Notebook: a 63-residue minibinder against a Streptomyces glycosyltransferase

The target is a glycosyltransferase from Streptomyces, and the binder is a small designed protein.

Target sequence: MPGELGAAPRVLVTVGTDHHHFTRLMTWIERWQADGPALNWTVQHGFTPPPAAAPGIEATAMLPHGELQAALRQSAVVVCQGGPGSIMDARGAGRIPIVVPRRPELGEHVDDHQVRFSRRLDEAGLIRAASTEHDFRLLLTAALERPERFAARPEISELPETVRRFGALVDELMVRPARRPLLSLRRRGQAS
Starting binder, the first baseline: MTRKERKEKILAKLGKGIAKVQAKIDKVEAKGDSPRNVAKTSALYNIKAHLQFAALVTRHFVK

A model of the two together, with the target as the first chain:
Amino acid sequence: MPGELGAAPRVLVTVGTDHHHFTRLMTWIERWQADGPALNWTVQHGFTPPPAAAPGIEATAMLPHGELQAALRQSAVVVCQGGPGSIMDARGAGRIPIVVPRRPELGEHVDDHQVRFSRRLDEAGLIRAASTEHDFRLLLTAALERPERFAARPEISELPETVRRFGALVDELMVRPARRPLLSLRRRGQAS
Amino acid sequence: MTRKERKEKILAKLGKGIAKVQAKIDKVEAKGDSPRNVAKTSALYNIKAHLQFAALVTRHFVK
Repeated sequence: MPGELGAAPRVLVTVGTDHHHFTRLMTWIERWQADGPALNWTVQHGFTPPPAAAPGIEATAMLPHGELQAALRQSAVVVCQGGPGSIMDARGAGRIPIVVPRRPELGEHVDDHQVRFSRRLDEAGLIRAASTEHDFRLLLTAALERPERFAARPEISELPETVRRFGALVDELMVRPARRPLLSLRRRGQAS
Repeated sequence: MTRKERKEKILAKLGKGIAKVQAKIDKVEAKGDSPRNVAKTSALYNIKAHLQFAALVTRHFVK
């Protein structure tokens, strides 16, 4: 139908920069575009081969920060892999992302950390995790129909104030650098 | 020190780290958009996002 894609919602998909292929997610995009309601997709596919070309699919390997921020503003829905960077890009733009965690048994990652963290984040309401294509389609439909249910709270805006007050108090009491706070993993982990 | 105070100290250190990374981003962006500078800021924004993620996890999952 003429003009159908012109008015269709935009979905941003990011897979990050991990060199493992995430073809499973590309296949889900292809299948949706073949038989679901028409969408405009912006797909950052990294080292993964892009989805098959189709009307409404715009794919690029990399999105520099400015282009990523523009894509976030233009998109009704954000889909991303379960990496911290992708999740925080979406949440920083005020969106609860639909997260498809990379799975090591499928060759998508070296370990199961994305699966484990995504489950915890989903339980806390900080993301919406999709473990299967069925879940992905249900969540995508829900996000398109009820976008207010995928708005992230402005918790980040409160962090700077708490940090500023606490940091000022610590600086007032301390005249020497602290050695190793509990948060520090190891003092020296810098290589590269 | 209480658990709450320890948690706030962790968040304060993460906030300082975020501010330092942002300052580095600002300096590189002031130099222009060369491919090298865009690569540097992309990496710095990724580091910033990881620090923000650590803060999110600390706020919600550390008692």

All structures and binding outcomes below are computed predictions; none has been measured.

Trial 1. The substitutions are Leu14 to Ile in helix 1, Ala49 to Ile in helix 2 and Phe61 to Leu in the C-terminal loop. Together they are predicted to be harmful, and the baseline stays. In the baseline, Leu14 has no lasting target contact, Ala49 rests on the target's Gly85, and Phe61 covers the target's Arg120, Leu121, Ala124 and Leu126. The variant has no trustworthy placement, so its new contacts cannot be read. Ile49 adds bulk without charge or polarity, which may suit this spot poorly, but the three changes cannot be separated.

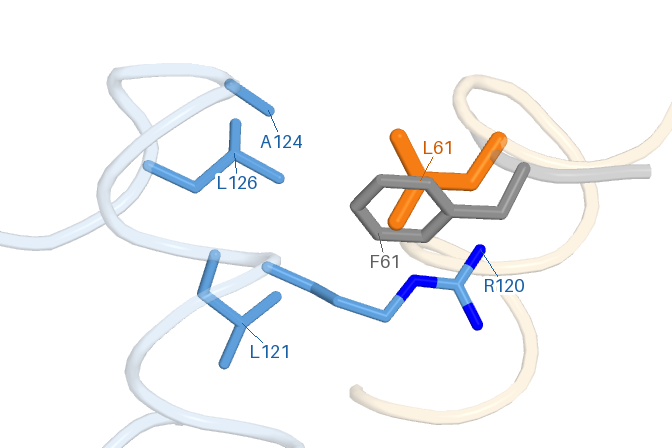
Phe61 to Leu, with the variant laid onto the earlier design's pose: old side chain gray, new one orange, and target residues Arg120, Leu121, Ala124 and Leu126 blue. These views use one predicted model apiece and draw its polar contacts as dashes; the text follows the consensus of the predictions, so the two can differ.

Trial 2. The substitutions are Leu11 to Ile in helix 1 and Ala49 to Arg in helix 2. The calculation ranks the pair level with the baseline, so they look harmless and are not carried forward. Ile11 loses a faint contact with the target's Val163. Arg49 keeps Gly85, adds Met88 and Asp89, and forms a salt bridge with Asp89. The pose shifts a little, and the binder's Leu56 now also meets the target's Arg91. Arginine's positive charge plausibly suits the acidic Asp89, though the predicted ranking shows no net gain.

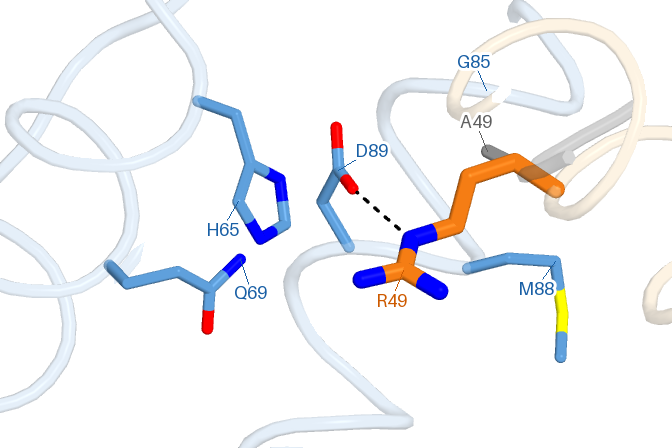
Ala49 to Arg, drawn with target residues His65, Gln69, Gly85, Met88 and Asp89.

Trial 3. The substitutions, both in helix 2, are Ser42 to Asp and Asn46 to Leu. The pair ranks lower than the baseline, which is retained. Ser42 only grazes the target's Pro64 and His65; Asp42 sits firmly against Pro64, and its side chain hydrogen-bonds to the backbone of His65. Asn46 has a slight contact with Gly85 that Leu46 does not keep. The pose shifts, and Leu56 gains the target's Glu155. The listed gains do not explain the lower rank; one possibility is that a nonpolar leucine without a steady partner is a poor exchange for a polar asparagine.

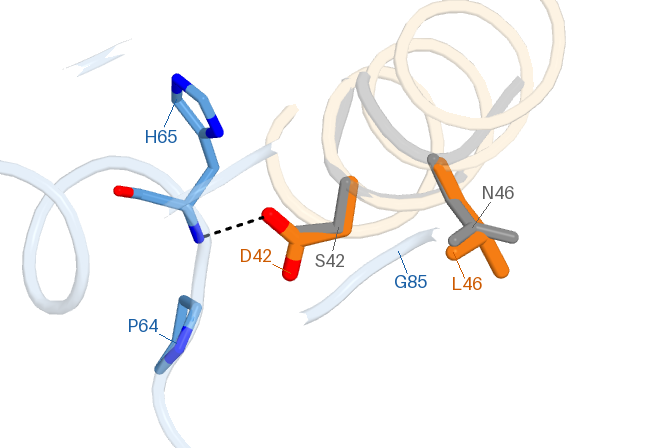
Ser42 to Asp and Asn46 to Leu, with the old binder laid onto the new pose, beside target residues Pro64, His65 and Gly85.

Trial 4. The substitutions are Tyr45 to Phe in helix 2 and Phe61 to Val in the loop. This combination is disfavored by the calculation, and the baseline stands. Tyr45 lies against the target's His65, while Phe61 covers Arg120, Leu121, Ala124 and Leu126. The model does not settle on a reliable arrangement for the variant, so the fate of either contact is unknown. Phe45 keeps an aromatic ring but lacks tyrosine's hydroxyl, and that lost polarity beside His65 may contribute; the change at 61 could matter equally.

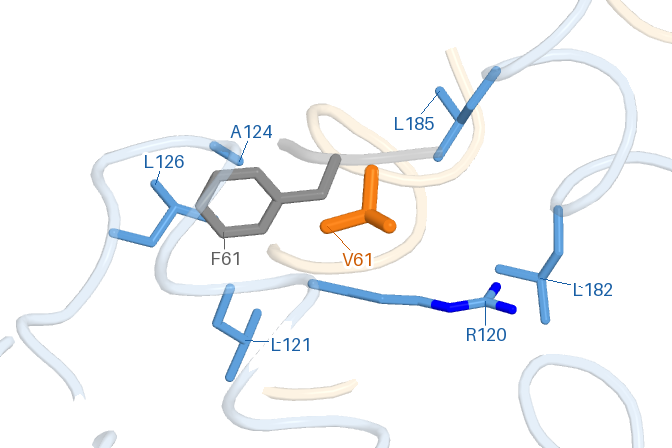
Phe61 to Val, drawn with target residues Arg120, Leu121, Ala124, Leu126, Leu182 and Leu185.

Trial 5. The substitutions are Glu5 to Tyr and Glu8 to Tyr, both in helix 1. They are computed to be neutral, and the baseline is kept. Glu5 scarcely meets the target's Phe166, whereas Tyr5 rests on Phe166 and Val170. Glu8 already lies on Phe166, and Tyr8 adds Thr162. With a small shift in pose, the binder's Leu11 reaches Thr162, Gln52 reaches Met88 and Leu56 reaches Arg91. Tyrosine's aromatic ring plausibly suits Phe166 better than a charged glutamate does, yet the added contacts bring no predicted improvement, and the model does not show why.

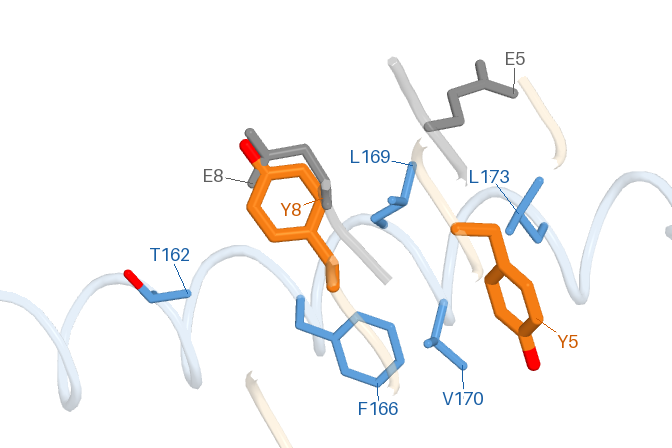
Glu5 to Tyr and Glu8 to Tyr, drawn with target residues Thr162, Phe166, Leu169, Val170 and Leu173.

Trial 6. The substitutions are Gly15 to Trp in helix 1 and Tyr45 to Thr in helix 2. The pair is computed to be unfavorable, leaving the baseline in place. Gly15 makes only a light contact with the target's Val163; Trp15 instead lies against Leu159. Thr45 still touches His65, as Tyr45 does. The binder, however, settles in a different pose. Tryptophan is far larger than glycine, so crowding at position 15 may drive that change, although the loss of the tyrosine ring cannot be ruled out.

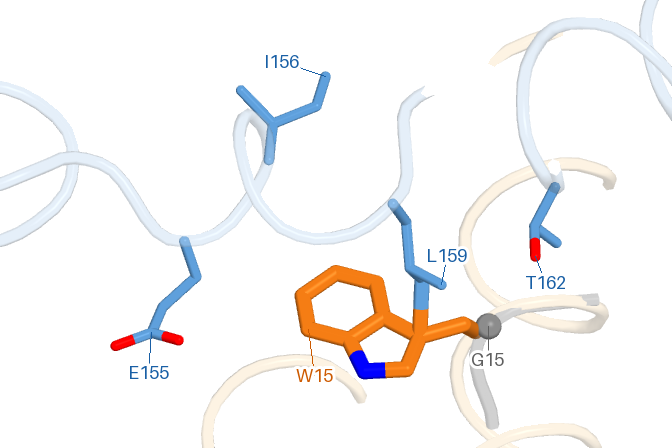
Gly15 to Trp, with the old binder laid onto the new pose, beside target residues Glu155, Ile156, Leu159 and Thr162.

Trial 7. The substitutions are Ile10 to Leu in helix 1 and Ala49 to Trp in helix 2. They are predicted to be strongly harmful, and the baseline remains. Ile10 has no stable target contact to lose, while Ala49 rests on Gly85. No dependable pose emerges for the variant, so neither new side chain can be assigned a contact. Trp49 is large and uncharged, which may fit poorly in a place where the target offers Gly85 and the acidic Asp89.

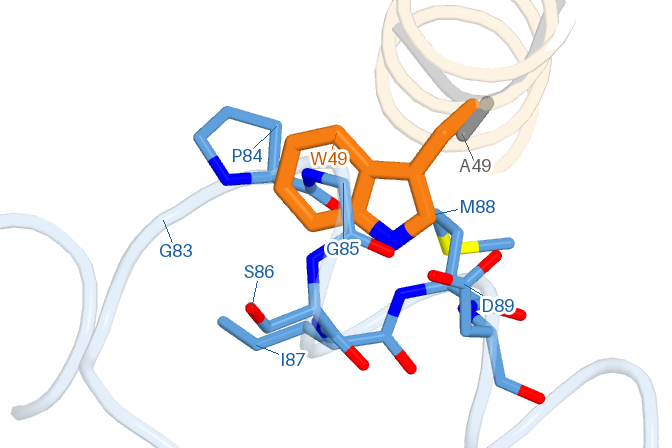
Ala49 to Trp, with the variant laid onto the earlier design's pose, beside target residues Gly83, Pro84, Gly85, Ser86, Ile87, Met88 and Asp89.

Trial 8. The substitutions, both in helix 2, are Ser42 to Asp and Ala49 to Arg. Together they are favored by the calculation, and the design carrying both becomes the new baseline. Asp42 rests on Pro64, and its side chain hydrogen-bonds to the backbone of His65. Arg49 gives up Ala49's contact with Gly85 but gains Met88 and Asp89, including a salt bridge with Asp89. After a modest shift, Leu56 also contacts Arg91 and Glu155. Opposite charges at Arg49 and Asp89 are a plausible contributor, but neither substitution has been tested alone, so the credit is shared.

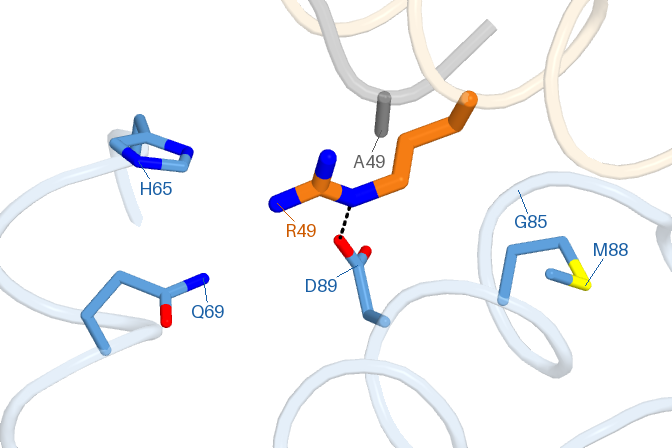
Ala49 to Arg, drawn with target residues His65, Gln69, Gly85, Met88 and Asp89.

Trial 9. The substitutions, all in helix 2, are Asp42 to Asn, His50 to Gln and Ala54 to Pro. The set ranks far lower, and the baseline from trial 8 is kept. Asp42 holds Pro64 and the backbone of His65, His50 lies on the target's Pro84, and Ala54 has no steady target contact. The variant cannot be placed with confidence. Proline disrupts helices because its backbone nitrogen has no hydrogen to donate, so Pro54 may damage helix 2 itself, though the other two changes may also hurt.

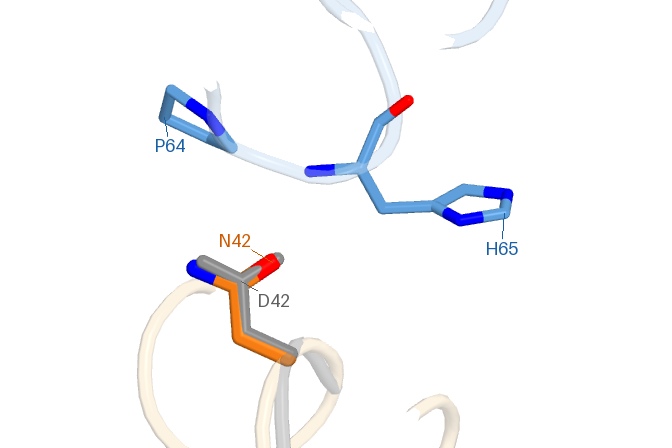
Asp42 to Asn, with the variant laid onto the earlier design's pose, beside target residues Pro64 and His65.

Trial 10. The substitutions are Val21 to Tyr in helix 1 and Arg49 to Ile in helix 2. The calculation strongly disfavors them, and the baseline is unchanged. Val21 has a weak contact with the target's Leu183, which Tyr21 does not preserve. Ile49 still rests on Met88 and Asp89, but the salt bridge with Asp89 is gone, and the binder adopts a different pose. An uncharged isoleucine cannot replace arginine's charge pairing, which probably contributes; the share due to Tyr21 is unknown.

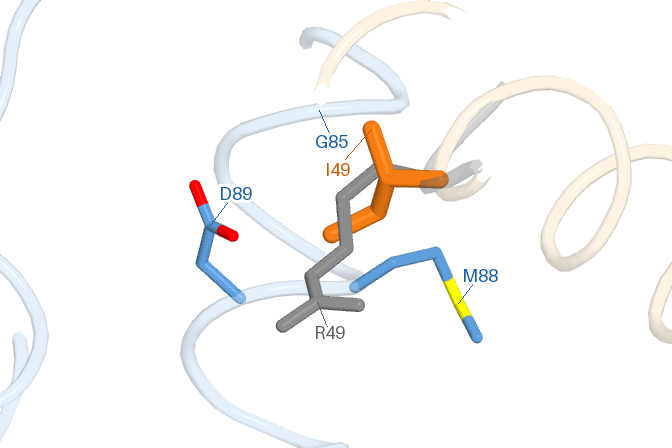
Arg49 to Ile, with the old binder laid onto the new pose, beside target residues Gly85, Met88 and Asp89.

Trial 11. The substitutions, all in helix 2, are Val38 to Ile, Leu44 to Tyr and Tyr45 to Ser. They are expected to hurt badly, so the baseline holds. Val38 makes slight contact with Pro64, Leu44 has no lasting target partner, and Tyr45 lies on His65. The variant's position is too uncertain for its contacts to be read. Ser45 keeps a hydroxyl but loses the aromatic ring that covers His65, a possible cause that remains tangled with the other two changes.

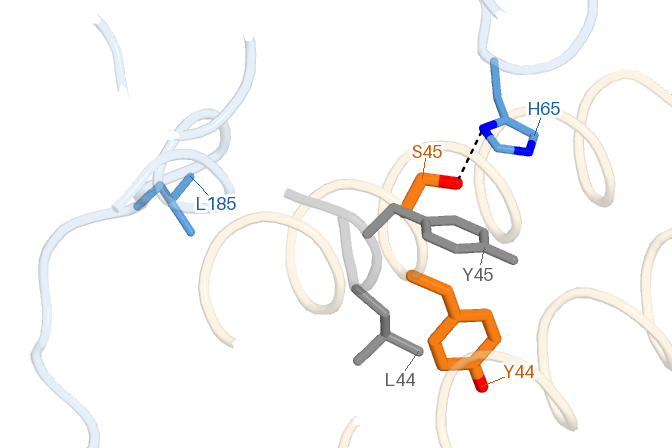
Leu44 to Tyr and Tyr45 to Ser, drawn with target residues His65 and Leu185.

Trial 12. The substitutions, all in helix 2, are Tyr45 to Gln, His50 to Phe and Arg59 to Phe. The set is computed to be highly unfavorable, and the baseline stays. Gln45 still rests on His65 and adds a hydrogen bond to it, while Phe50 keeps His50's contact with Pro84. Arg59, by contrast, loses its salt bridge with Glu155, and Phe59 finds no steady partner. The pose shifts, bringing Lys16 onto the target's Val170 and both Phe53 and Val57 onto Phe117. These gains do not compensate in the prediction; losing a positive charge opposite Glu155 is the likeliest reason visible.

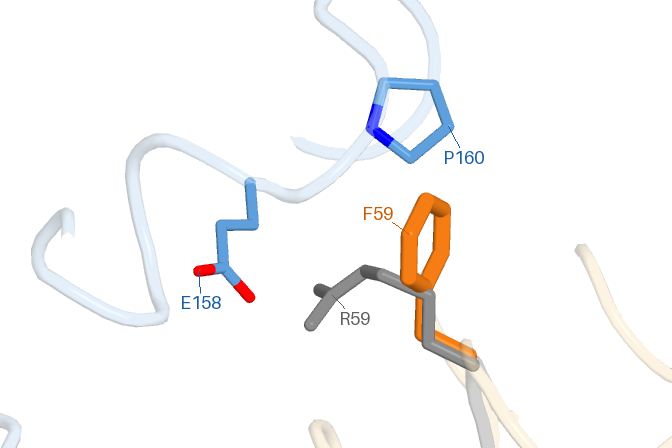
Arg59 to Phe, with the old binder laid onto the new pose, beside target residues Glu158 and Pro160.

Trial 13. The substitutions, both in helix 2, are Arg49 to Lys and Gln52 to Leu. The pair ranks higher and becomes the new baseline. Lys49 keeps the salt bridge with Asp89 and exchanges Met88 for Gly85. Gln52 only brushes Met88 and Glu158, whereas Leu52 settles on Glu155 and Ile156. The overall pose also differs, so the gain cannot be pinned to one residue. Nonpolar leucine plausibly suits the nonpolar Ile156 better than glutamine does.

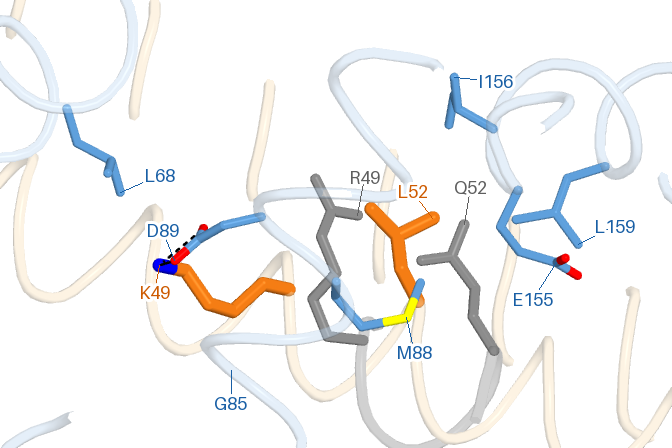
Arg49 to Lys and Gln52 to Leu, drawn with target residues Leu68, Gly85, Met88, Asp89, Glu155, Ile156 and Leu159.

Trial 14. The substitutions are Gly15 to Ala in helix 1, Ala55 to His in helix 2 and Phe61 to Asn in the loop. The trio is predicted to be helpful and becomes the new baseline. Ala15 makes light contacts with Leu159, Pro160 and Val163. His55 keeps Ala55's contacts with Glu155 and Leu159 and adds a hydrogen bond to Glu155. Asn61 gives up Phe61's whole contact patch. As the pose shifts, Leu56 regains Met88, Arg59 adds a salt bridge with the target's Glu158, and Val62 moves onto Arg120. Polar His55 plausibly suits Glu155, but the three contributions are not isolated.

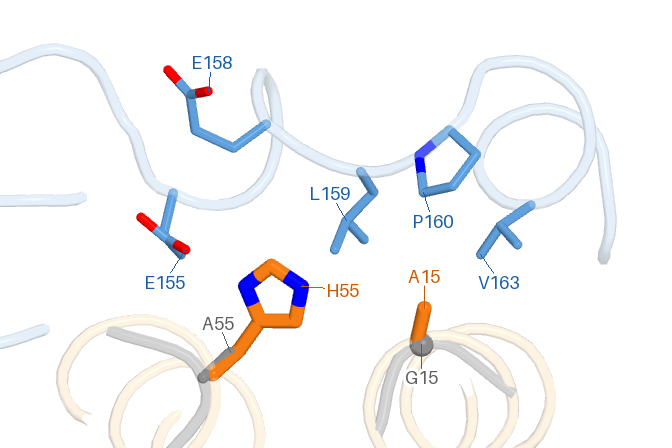
Gly15 to Ala and Ala55 to His, with the old binder laid onto the new pose, beside target residues Glu155, Glu158, Leu159, Pro160 and Val163.

Trial 15. The substitutions, all in helix 2, are Lys49 to Ala, His55 to Ala and Val57 to Leu. They rank far lower than the baseline, which remains the design from trial 14. Lys49 holds Gly85 and Asp89, His55 holds Glu155 and Leu159, and Val57 only skims Phe117 and Leu121. No reliable pose is found for the variant. Alanine can supply neither lysine's charge nor histidine's hydrogen bond, so losing both is a reasonable suspicion, with the effect of Leu57 unresolved.

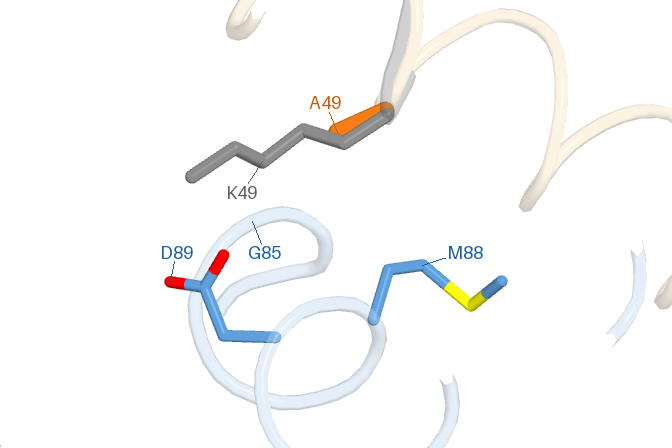
Lys49 to Ala, with the variant laid onto the earlier design's pose, beside target residues Gly85, Met88 and Asp89.

The overall best is the design from trial 14, which is predicted to be far better than the start. It carries Ala15, Asp42, Lys49, Leu52, His55 and Asn61.

Final binder: MTRKERKEKILAKLAKGIAKVQAKIDKVEAKGDSPRNVAKTDALYNIKKHLLFAHLVTRHNVK

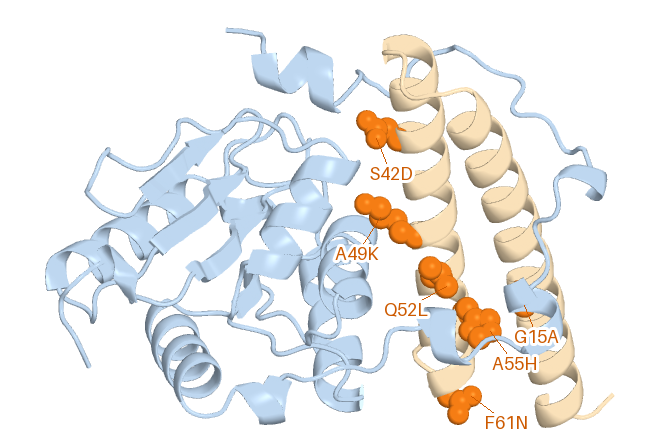
The whole final complex, with the target pale blue, the binder pale orange, and side chains that differ from the start shown as orange spheres.

What this target wants from a binder, as far as the predictions go, is a helix 2 that mixes nonpolar contacts with well-placed charge. Position 49 favors a positive side chain facing Asp89: both higher-ranking steps that changed it used Arg or Lys, while Ile, Trp and a return to Ala appear only in lower-ranking sets. Position 59 also favors a positive charge, since Arg59 pairs with Glu155 and Glu158, though its replacement was tried only alongside others. His55 adds a polar partner for Glu155.

Between these charges, Leu52, Phe53 and Leu56 supply nonpolar cover over Ile156, Met88, Phe117, Leu121 and Leu126, with His50 on Pro84 and His60 on Leu126. Tyr45 is best kept against His65: Phe, Thr, Ser and Gln all appear in lower-ranking sets, though never alone. Asp42 is a reasonable choice near His65, but it occurs in both a lower-ranking and a higher-ranking pair.

In helix 1, Ile18 rests on Leu159 and Ala19 on Val163. Position 15 seems to favor a small residue, since Ala is in a higher-ranking set and Trp in a lower-ranking one. The C-terminal loop is less settled: Leu61 and Val61 fall in lower-ranking sets and Asn61 in a higher-ranking one, where Val62 covers Phe117, Arg120 and Leu121, and the backbone of Lys63 hydrogen-bonds to Arg120.

The predictions advise against uncharged replacements at 49, loss of the charge at 59, and proline within helix 2. Because every trial combined substitutions, these are preferences to test one at a time, not settled rules.